The target was a bacterial Rieske domain-containing protein, a member of a family known for carrying an iron-sulfur cluster. The site lay along an exposed β-strand and the loops beside it. The starting design was a 66-residue minibinder that paired its first strand with this edge and laid its first helix alongside.

Target sequence: MPRPFMSSSEHDVGAVTDFQVGRPHRVEIDGRALVILNVGDRIYAVRDICPHQGARLSDGQCKSRLRVTAVGTQPEIQADDLVLQCAWHGWMFDLDTGRALTENDSARVRTYSARVQDSRVLVDTT

Starting binder: QSYRELIRRVLRRLARRFARRARRRGRPLIVEFTVDPNGRARALEPPSEETLEFVAAFERELRALQ

A model of the two together, with the target as the first chain:
């Protein structure tokens, strides 16, 4: 059965089950390498190149970065970011914004919109 | 219950316990760490002893719920 309308900038990169939860996967779209990351309830897509020294981010690890503080008896969660950590020097990138979280915020990785439709992962390369 | 909700639940429960301890010692609780999808937790460098204790307890409790 053909899919409903898909824009010309969207690419079908595979079944959602092809992307093991928590594991970065490299895909290529028109010669461009991206990382696909399934975190269970959402799909992320980022460029598969660390801006620091060009490592493949798909060789890294997806993690939650957590920061908790308390001055009295009530703790507060101060940071709760989903990040992709580069394997070479441990730079961490926020998966929503692409910004580096362990360095000065001038470093970024490009992010792409991704969605699931009919159990397929669609990535918008615009 | 989503994995991120599970993380938050464990985090808050442990943080209350550690916050009471930190208050008795007259200092704030500050803990920062990462956790991967397999439940492995790691303190950010350089870790305090308190952060290491927290992270170990967090990892143990999170893995017990999976």
């Amino acid at each position: 059965m053909p899919r409903p309308f898909m824009s010309s900038s969207e690419h079908d990169v595979g079944a959602v089950t092809d992307f093991q939860v928590g594991r970065p996967h490299r895909v290529e779209i028109d010669g461009r390498a991206l990382v696909i990351l399934n975190v269970g309830d959402r799909i992320y897509a980022v460029r598969d190149i660390c801006p620091h020294q060009g490592a493949r981010l798909s060789d890294g690890q997806c993690k939650s970065r957590l920061r908790v503080t308390a001055v009295g008896t009530q703790p507060e969660i101060q940071a709760d970011d989903l990040v992709l950590q580069c394997a070479w020097h441990g730079w961490m990138f926020d998966l929503d914004t692409g910004r580096a979280l362990t360095e000065n915020d001038s470093a970024r990785v490009r992010t792409y919109s991704a969605r699931v439709q009919d159990s397929r992962v669609l990535v918008d390369t615009t | 219950q989503s994995y991120r909700e599970l993380i938050r639940r464990v985090l808050r429960r442990l943080a209350r316990r550690f916050a009471r301890r930190a208050r008795r010692r007259g200092r704030p609780l500050i803990v920062e760490f990462t956790v991967d999808p397999n439940g492995r937790a790691r303190a950010l460098e350089p870790p305090s002893e308190e952060t290491l204790e927290f992270v170990a307890a967090f990892e143990r409790e999170l893995r017990a719920l999976q």

All structures and binding outcomes here were predicted by computation, with no affinity measurements behind them. Each mutant was made from the current lead, initially the starting design, and compared with it.

## Mutant 1: Val31 to Gln

Binder Val31 formed a backbone hydrogen bond with target Val68. Relative to the current lead, Val31 to Gln was predicted to give an equivalent binder, and it was not kept. Gln31 made the same bond, which suggested that this position contributed mainly through its backbone.

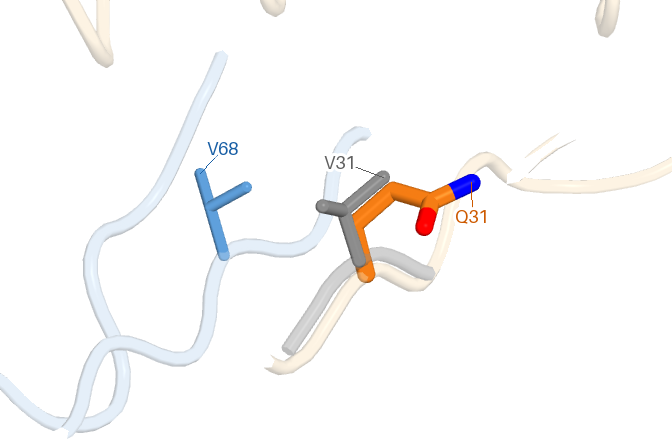
Val31 to Gln beside target Val68, with the old side chain gray, the new one orange and target residues blue. These views use one predicted model apiece and draw its polar contacts as dashes; the discussion ignores those that don't recur across predictions.

## Mutant 2: Ala15 to Gly, Phe33 to Pro, Asp36 to Ser

Binder Ala15 rested on target Pro75, Phe33 paired with and packed against Leu66, and Asp36 touched Lys63. With these substitutions, the modelled complex formed far less readily, and no reliable pose emerged. Proline lacks the amide hydrogen used in strand pairing and glycine destabilizes helices, but no single substitution could be blamed.

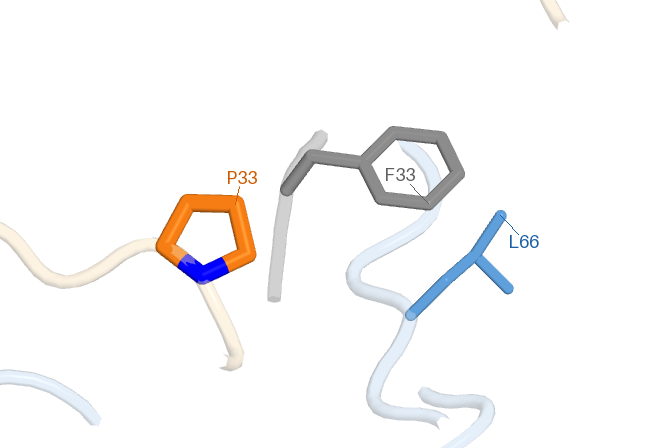
Phe33 to Pro near target Leu66, with the mutant laid onto the earlier design's pose.

## Mutant 3: Thr34 to Lys

Binder Thr34 lay against target Lys63. With Thr34 to Lys, the target was predicted to find the binder a much looser partner. Lys34 still touched Lys63, but now placed a positive charge beside another. Repulsion was the likely cause, on a strand that also carried target Arg65 and Arg67.

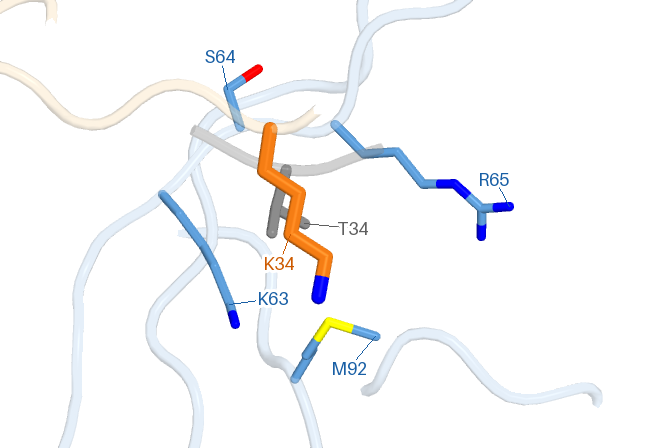
Thr34 to Lys among target Lys63, Ser64, Arg65 and Met92.

## Mutant 4: Glu32 to Val

Binder Glu32 formed a salt bridge with target Arg65 and leaned on Arg67. With Glu32 to Val, the predicted affinity fell. Valine kept the Arg67 contact but could not make the salt bridge. Although valine suits β-strands, complementary charge appeared to matter more here.

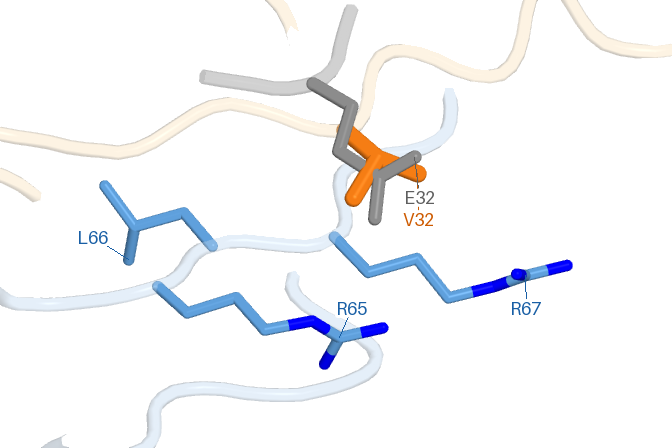
Glu32 to Val facing target Arg65, Leu66 and Arg67.

## Mutant 5: Arg8 to Lys, Ala19 to Tyr

Binder Arg8 formed a salt bridge with target Asp80, while Ala19 only grazed Ala70, Gly72 and Thr73. Our model estimated that the pair left binding essentially unchanged, and it was not adopted. Lys8 preserved the salt bridge. Tyr19 packed against Ala70, Thr73 and Pro75 and hydrogen-bonded to the Gly72 backbone, yet the added contact brought no net benefit.

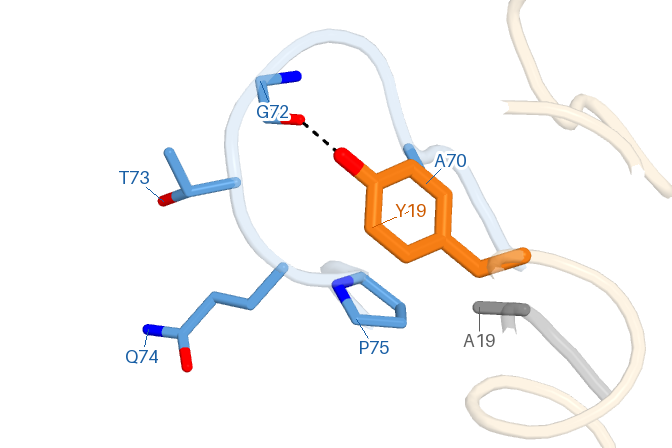
Ala19 to Tyr beside target Ala70, Gly72, Thr73 and Pro75.

## Mutant 6: Arg4 to Gln

Binder Arg4 held target Asp80 through a salt bridge and a hydrogen bond to its backbone. Following Arg4 to Gln, the complex was predicted to be more stable, and this mutant became the current lead.

Gln4 bonded to the backbone of target Ala79 instead. Elsewhere, binder Ala15 gained contact with Ile77, Val35 with Leu66, and Phe54 with Val68. The shorter, neutral side chain may have let the binder settle more closely on these hydrophobic residues, while Arg8 still paired with Asp80.

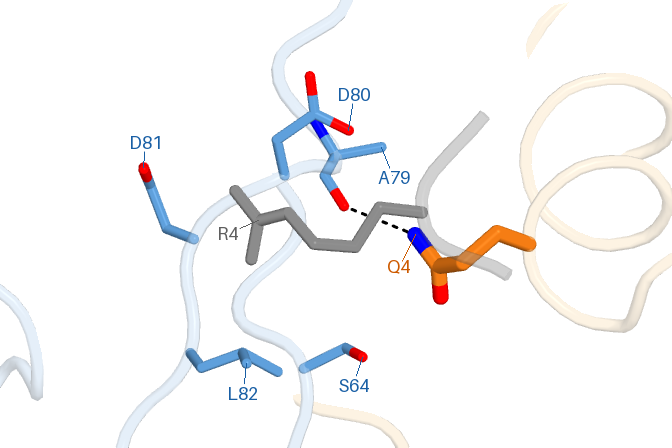
Arg4 to Gln near target Ala79, Asp80 and Leu82.

## Mutant 7: Gln4 to Glu

Binder Gln4 donated a hydrogen bond to the backbone of target Ala79. Against the current lead, Gln4 to Glu made a far poorer binder in the prediction. Glu4 lost that bond and merely brushed Leu82. Glutamate has nearly the shape of glutamine but cannot donate the bond, and nearby Asp80 probably repelled it.

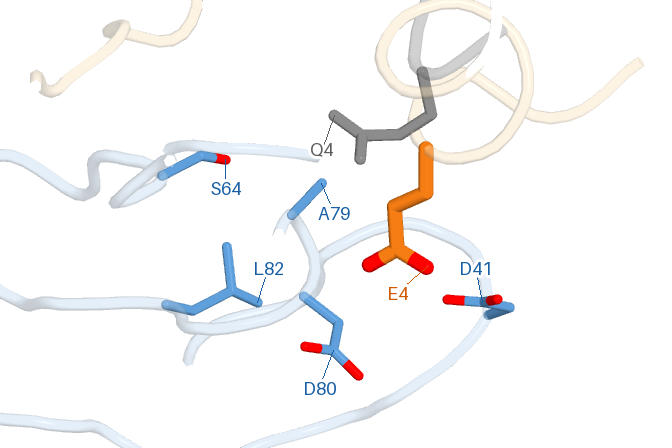
Gln4 to Glu near target Asp41, Ala79, Asp80 and Leu82.

## Mutant 8: Arg12 to Ser, Leu29 to His, Phe33 to Met

Binder Arg12 packed against target Ile77, Leu29 paired with Ala70, and Phe33 paired with and covered Leu66. Upon these substitutions, the complex was computed to form much less readily.

His29 and Met33 kept their backbone bonds, and Met33 still touched Leu66. Ser12, however, made no lasting contact, and binder Gln4, Leu11 and Ala15 each lost an interaction. Strand pairing apparently could not compensate for a loosened helix, though the substitutions' separate shares were unknown.

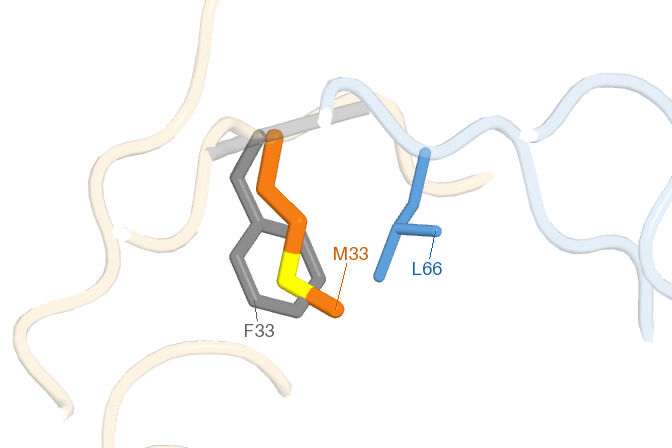
Phe33 to Met against target Leu66.

## Mutant 9: Pro28 to Gly, Val35 to Trp, Phe54 to Met

Binder Pro28 lightly touched target Ala70, Val35 paired with Ser64 and packed against Leu66, and Phe54 met Val68. With all three replaced, the target was expected to find a far looser partner. The mutant could not be placed with confidence. Crowding by tryptophan, a floppier loop and altered core packing were all plausible causes.

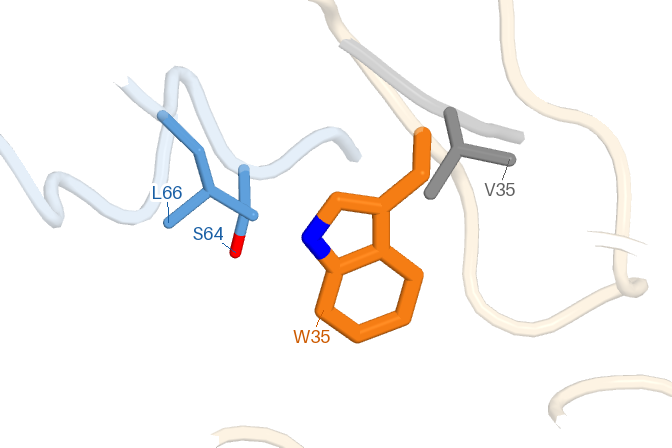
Val35 to Trp beside target Ser64 and Leu66.

## Mutant 10: Thr34 to Val, Leu44 to Val

Binder Thr34 rested on target Lys63, and Leu44 skimmed Arg65 and Met92. With both changed to valine, the computed affinity dropped. Val34 packed against Lys63 and Arg65, while Val44 had no stable contact. The Gln4 bond to target Ala79 and the Arg8 salt bridge to Asp80 also disappeared, which may have contributed.

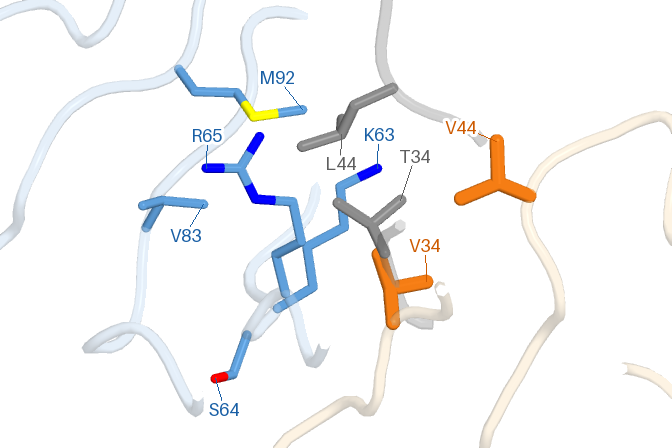
Thr34 to Val and Leu44 to Val near target Lys63, Arg65 and Met92.

## Mutant 11: Thr34 to Val, Arg42 to Gln, Leu44 to Val

The same two substitutions were joined by Arg42 to Gln, in the binder's second strand, where arginine had made no persistent target contact. Our model estimated that this combination boosted binding, and all three were carried into the current lead.

Val34 packed against target Lys63 and Met92, Val44 grazed Leu101, and Gln42 lay just within reach of Lys63 and Gln85. Only position 42 differed from the previous mutant, so Arg42 to Gln made the difference in this background. Removing a positive charge near Lys63 probably eased repulsion, in keeping with the result for Lys34.

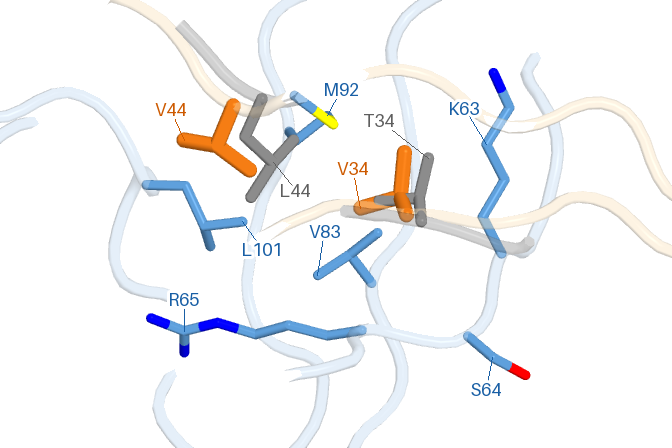
Thr34 to Val and Leu44 to Val near target Lys63, Met92 and Leu101.

## Mutant 12: Ile30 to Arg, Pro37 to Gly

Binder Ile30 made only glancing contact with target Val68, as did Pro37 with Gln61 and Cys62. Following these substitutions, the modelled complex was more stable, and both entered the current lead.

Arg30 only brushed Val68 and Thr69, and Gly37 made no regular contact, but binder Asp36 gained a hydrogen bond to target Gln61. A more flexible loop may have allowed that bond, although neither substitution was tested alone.

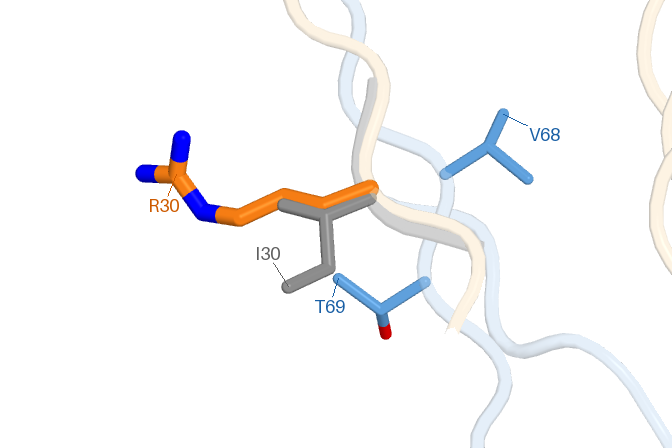
Ile30 to Arg beside target Val68 and Thr69.

## Mutant 13: Val35 to Glu

Binder Val35 paired with target Ser64 and packed against Leu66. Relative to the current lead, Val35 to Glu yielded a comparable predicted binder and was not retained. Glu35 kept the backbone bond but lost the packing, and the hydrogen bonds from binder Gln4 and Asp36 also went. The contacts did not explain why these losses were tolerated.

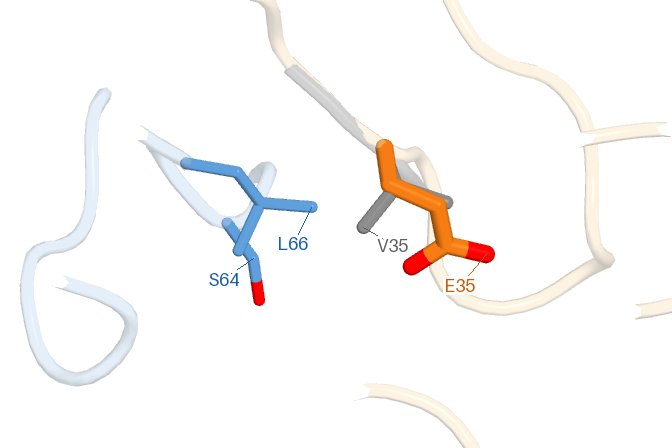
Val35 to Glu near target Ser64 and Leu66.

## Mutant 14: Leu11 to Tyr

Binder Leu11 sat against target Leu66 and Ile77. Upon Leu11 to Tyr, the complex was predicted to form far less readily.

Tyr11 touched more of the target, adding Val68 and Ala79 and hydrogen-bonding to the backbones of Arg67 and Gln78. However, binder Gln4, Ile7 and Arg12 lost their holds on Ala79, Leu66 and Ile77, respectively. The larger ring probably wedged the helix out of position.

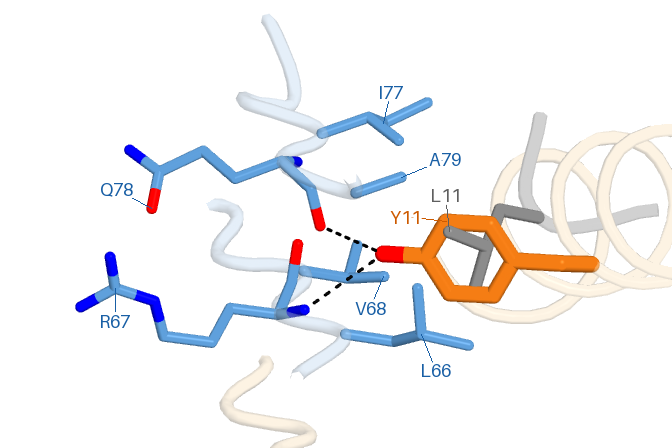
Leu11 to Tyr among target Leu66, Arg67, Val68, Ile77, Gln78 and Ala79.

## Mutant 15: Glu32 to Lys, Phe58 to Asp

Binder Glu32 engaged target Arg65 and Arg67, and Phe58, in the second helix, packed against Leu66. With this pair, the target was predicted to find a much looser partner, and no dependable pose was obtained. Lysine would have faced two arginines, and aspartate would have brought charge into a hydrophobic contact. Either could have been responsible.

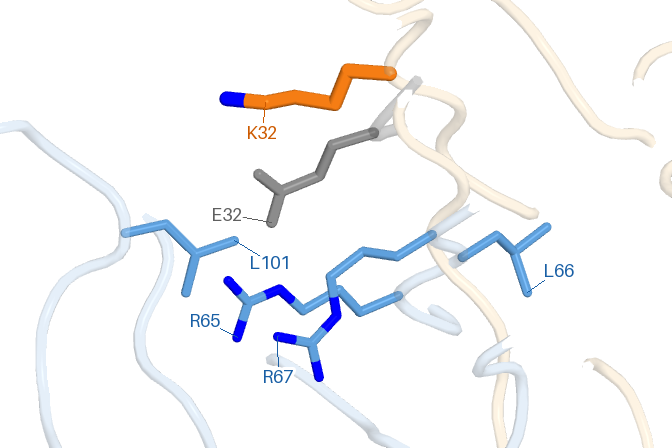
Glu32 to Lys near target Arg65 and Arg67, with the mutant laid onto the earlier design's pose.

## Mutant 16: Leu29 to Trp, Phe58 to Tyr

Binder Leu29 paired with and packed against target Ala70, while Phe58 touched Leu66. With these substitutions, the modelled affinity fell sharply. Trp29 kept its backbone bond and also reached Val68, but both Tyr58 and binder Ile7 lost contact with Leu66. Added bulk or the new hydroxyl may have disturbed the cluster around that leucine.

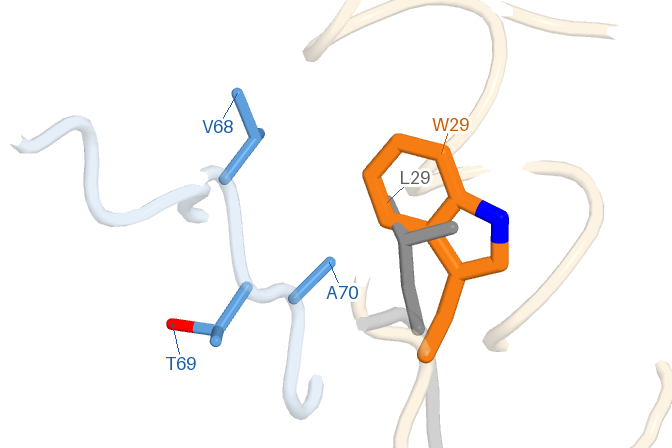
Leu29 to Trp beside target Val68, Thr69 and Ala70.

## Mutant 17: Phe54 to Tyr

In the current lead, binder Phe54 only skirted target Val68. Our model estimated that Phe54 to Tyr did not appreciably change binding, so phenylalanine stayed. Tyr54 packed against Val68 without other contacts changing, which suggested that there was room for a hydroxyl but little to gain from it.

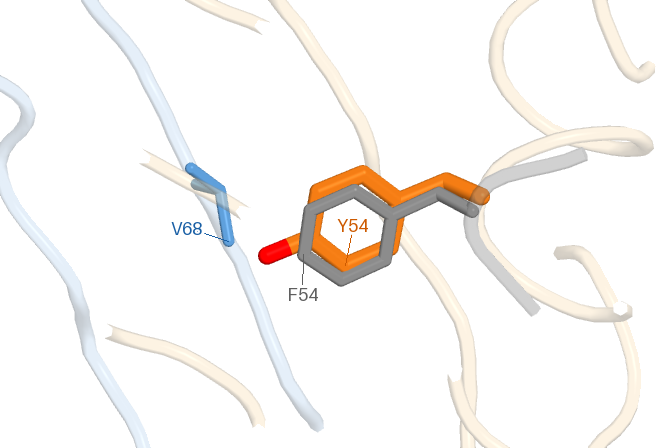
Phe54 to Tyr next to target Val68.

## Mutant 18: Ile7 to Val, Leu11 to Lys, Phe33 to Leu

All three original binder residues packed against target Leu66, and Leu11 also met Ile77. Following these substitutions, the predicted complex was far less stable.

Val7 lost contact, whereas Leu33 kept its pairing and packing. Lys11 still touched Leu66 but left Ile77, forming a hydrogen bond to Ser64 and a salt bridge with Asp80. These polar gains probably could not repay the combined loss of hydrophobic cover.

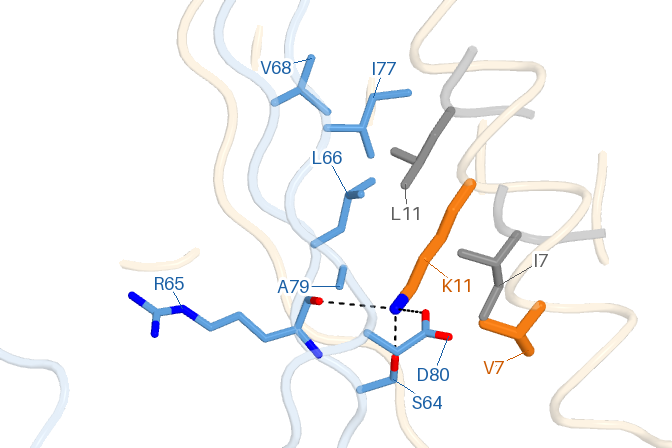
Leu11 to Lys and Ile7 to Val near target Ser64, Leu66, Ile77 and Asp80.

## Mutant 19: Leu6 to Met, Arg30 to His, Asn38 to Gln

Binder Leu6 and Asn38 had no sustained target contact, and Arg30 grazed Val68 and Thr69. Compared with the current lead, the mutant was predicted to be an equivalent binder and was not kept. His30 packed against Thr69, while Met6 and Gln38 stayed clear, consistent with all three positions being peripheral.

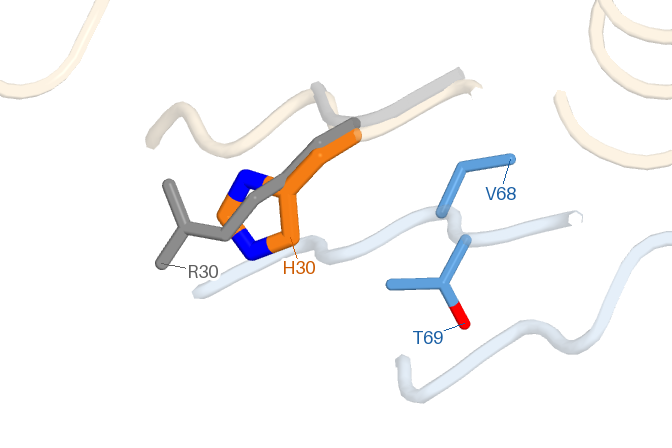
Arg30 to His beside target Val68 and Thr69.

## The best design and what the target favored

Mutant 12 was the best overall, with a confidently modelled interface and far better predicted binding than the start. It carried Arg4 to Gln, Ile30 to Arg, Thr34 to Val, Pro37 to Gly, Arg42 to Gln and Leu44 to Val.

Final binder: QSYQELIRRVLRRLARRFARRARRRGRPLRVEFVVDGNGRAQAVEPPSEETLEFVAAFERELRALQ

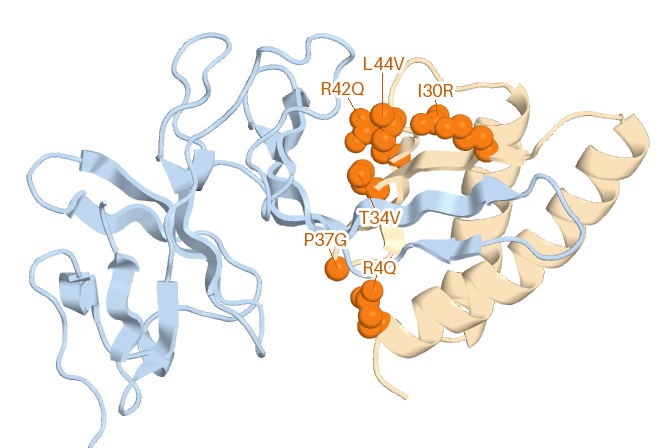
The whole final complex, with the target pale blue, the binder pale orange and side chains that differ from the start as orange spheres.

The predictions favored an intact strand pairing, with binder positions 29, 31, 33 and 35 bonded to target Ala70, Val68, Leu66 and Ser64. Positions 31 and 35 each tolerated a polar side chain. Beside the strand, they favored close hydrophobic packing, with binder Ile7, Leu11, Phe33 and Phe58 around target Leu66, and Leu11, Arg12 and Ala15 against Ile77. Leucine suited position 11, where both the bulkier tyrosine and a combination containing lysine fared much worse.

Along the target's basic face, the predictions favored an acid at binder position 32 for Arg65 and uncharged residues at 34 and 42 near Lys63. In the final model, Gln42 hydrogen-bonded to Lys63 and Asp36 to Gln61. At the target's Ala79 and Asp80 loop, they favored neutral glutamine at position 4, with a positive residue retained at 8. They argued against positive charge near Lys63, negative charge at position 4, and larger side chains that added contacts of their own at their neighbors' expense.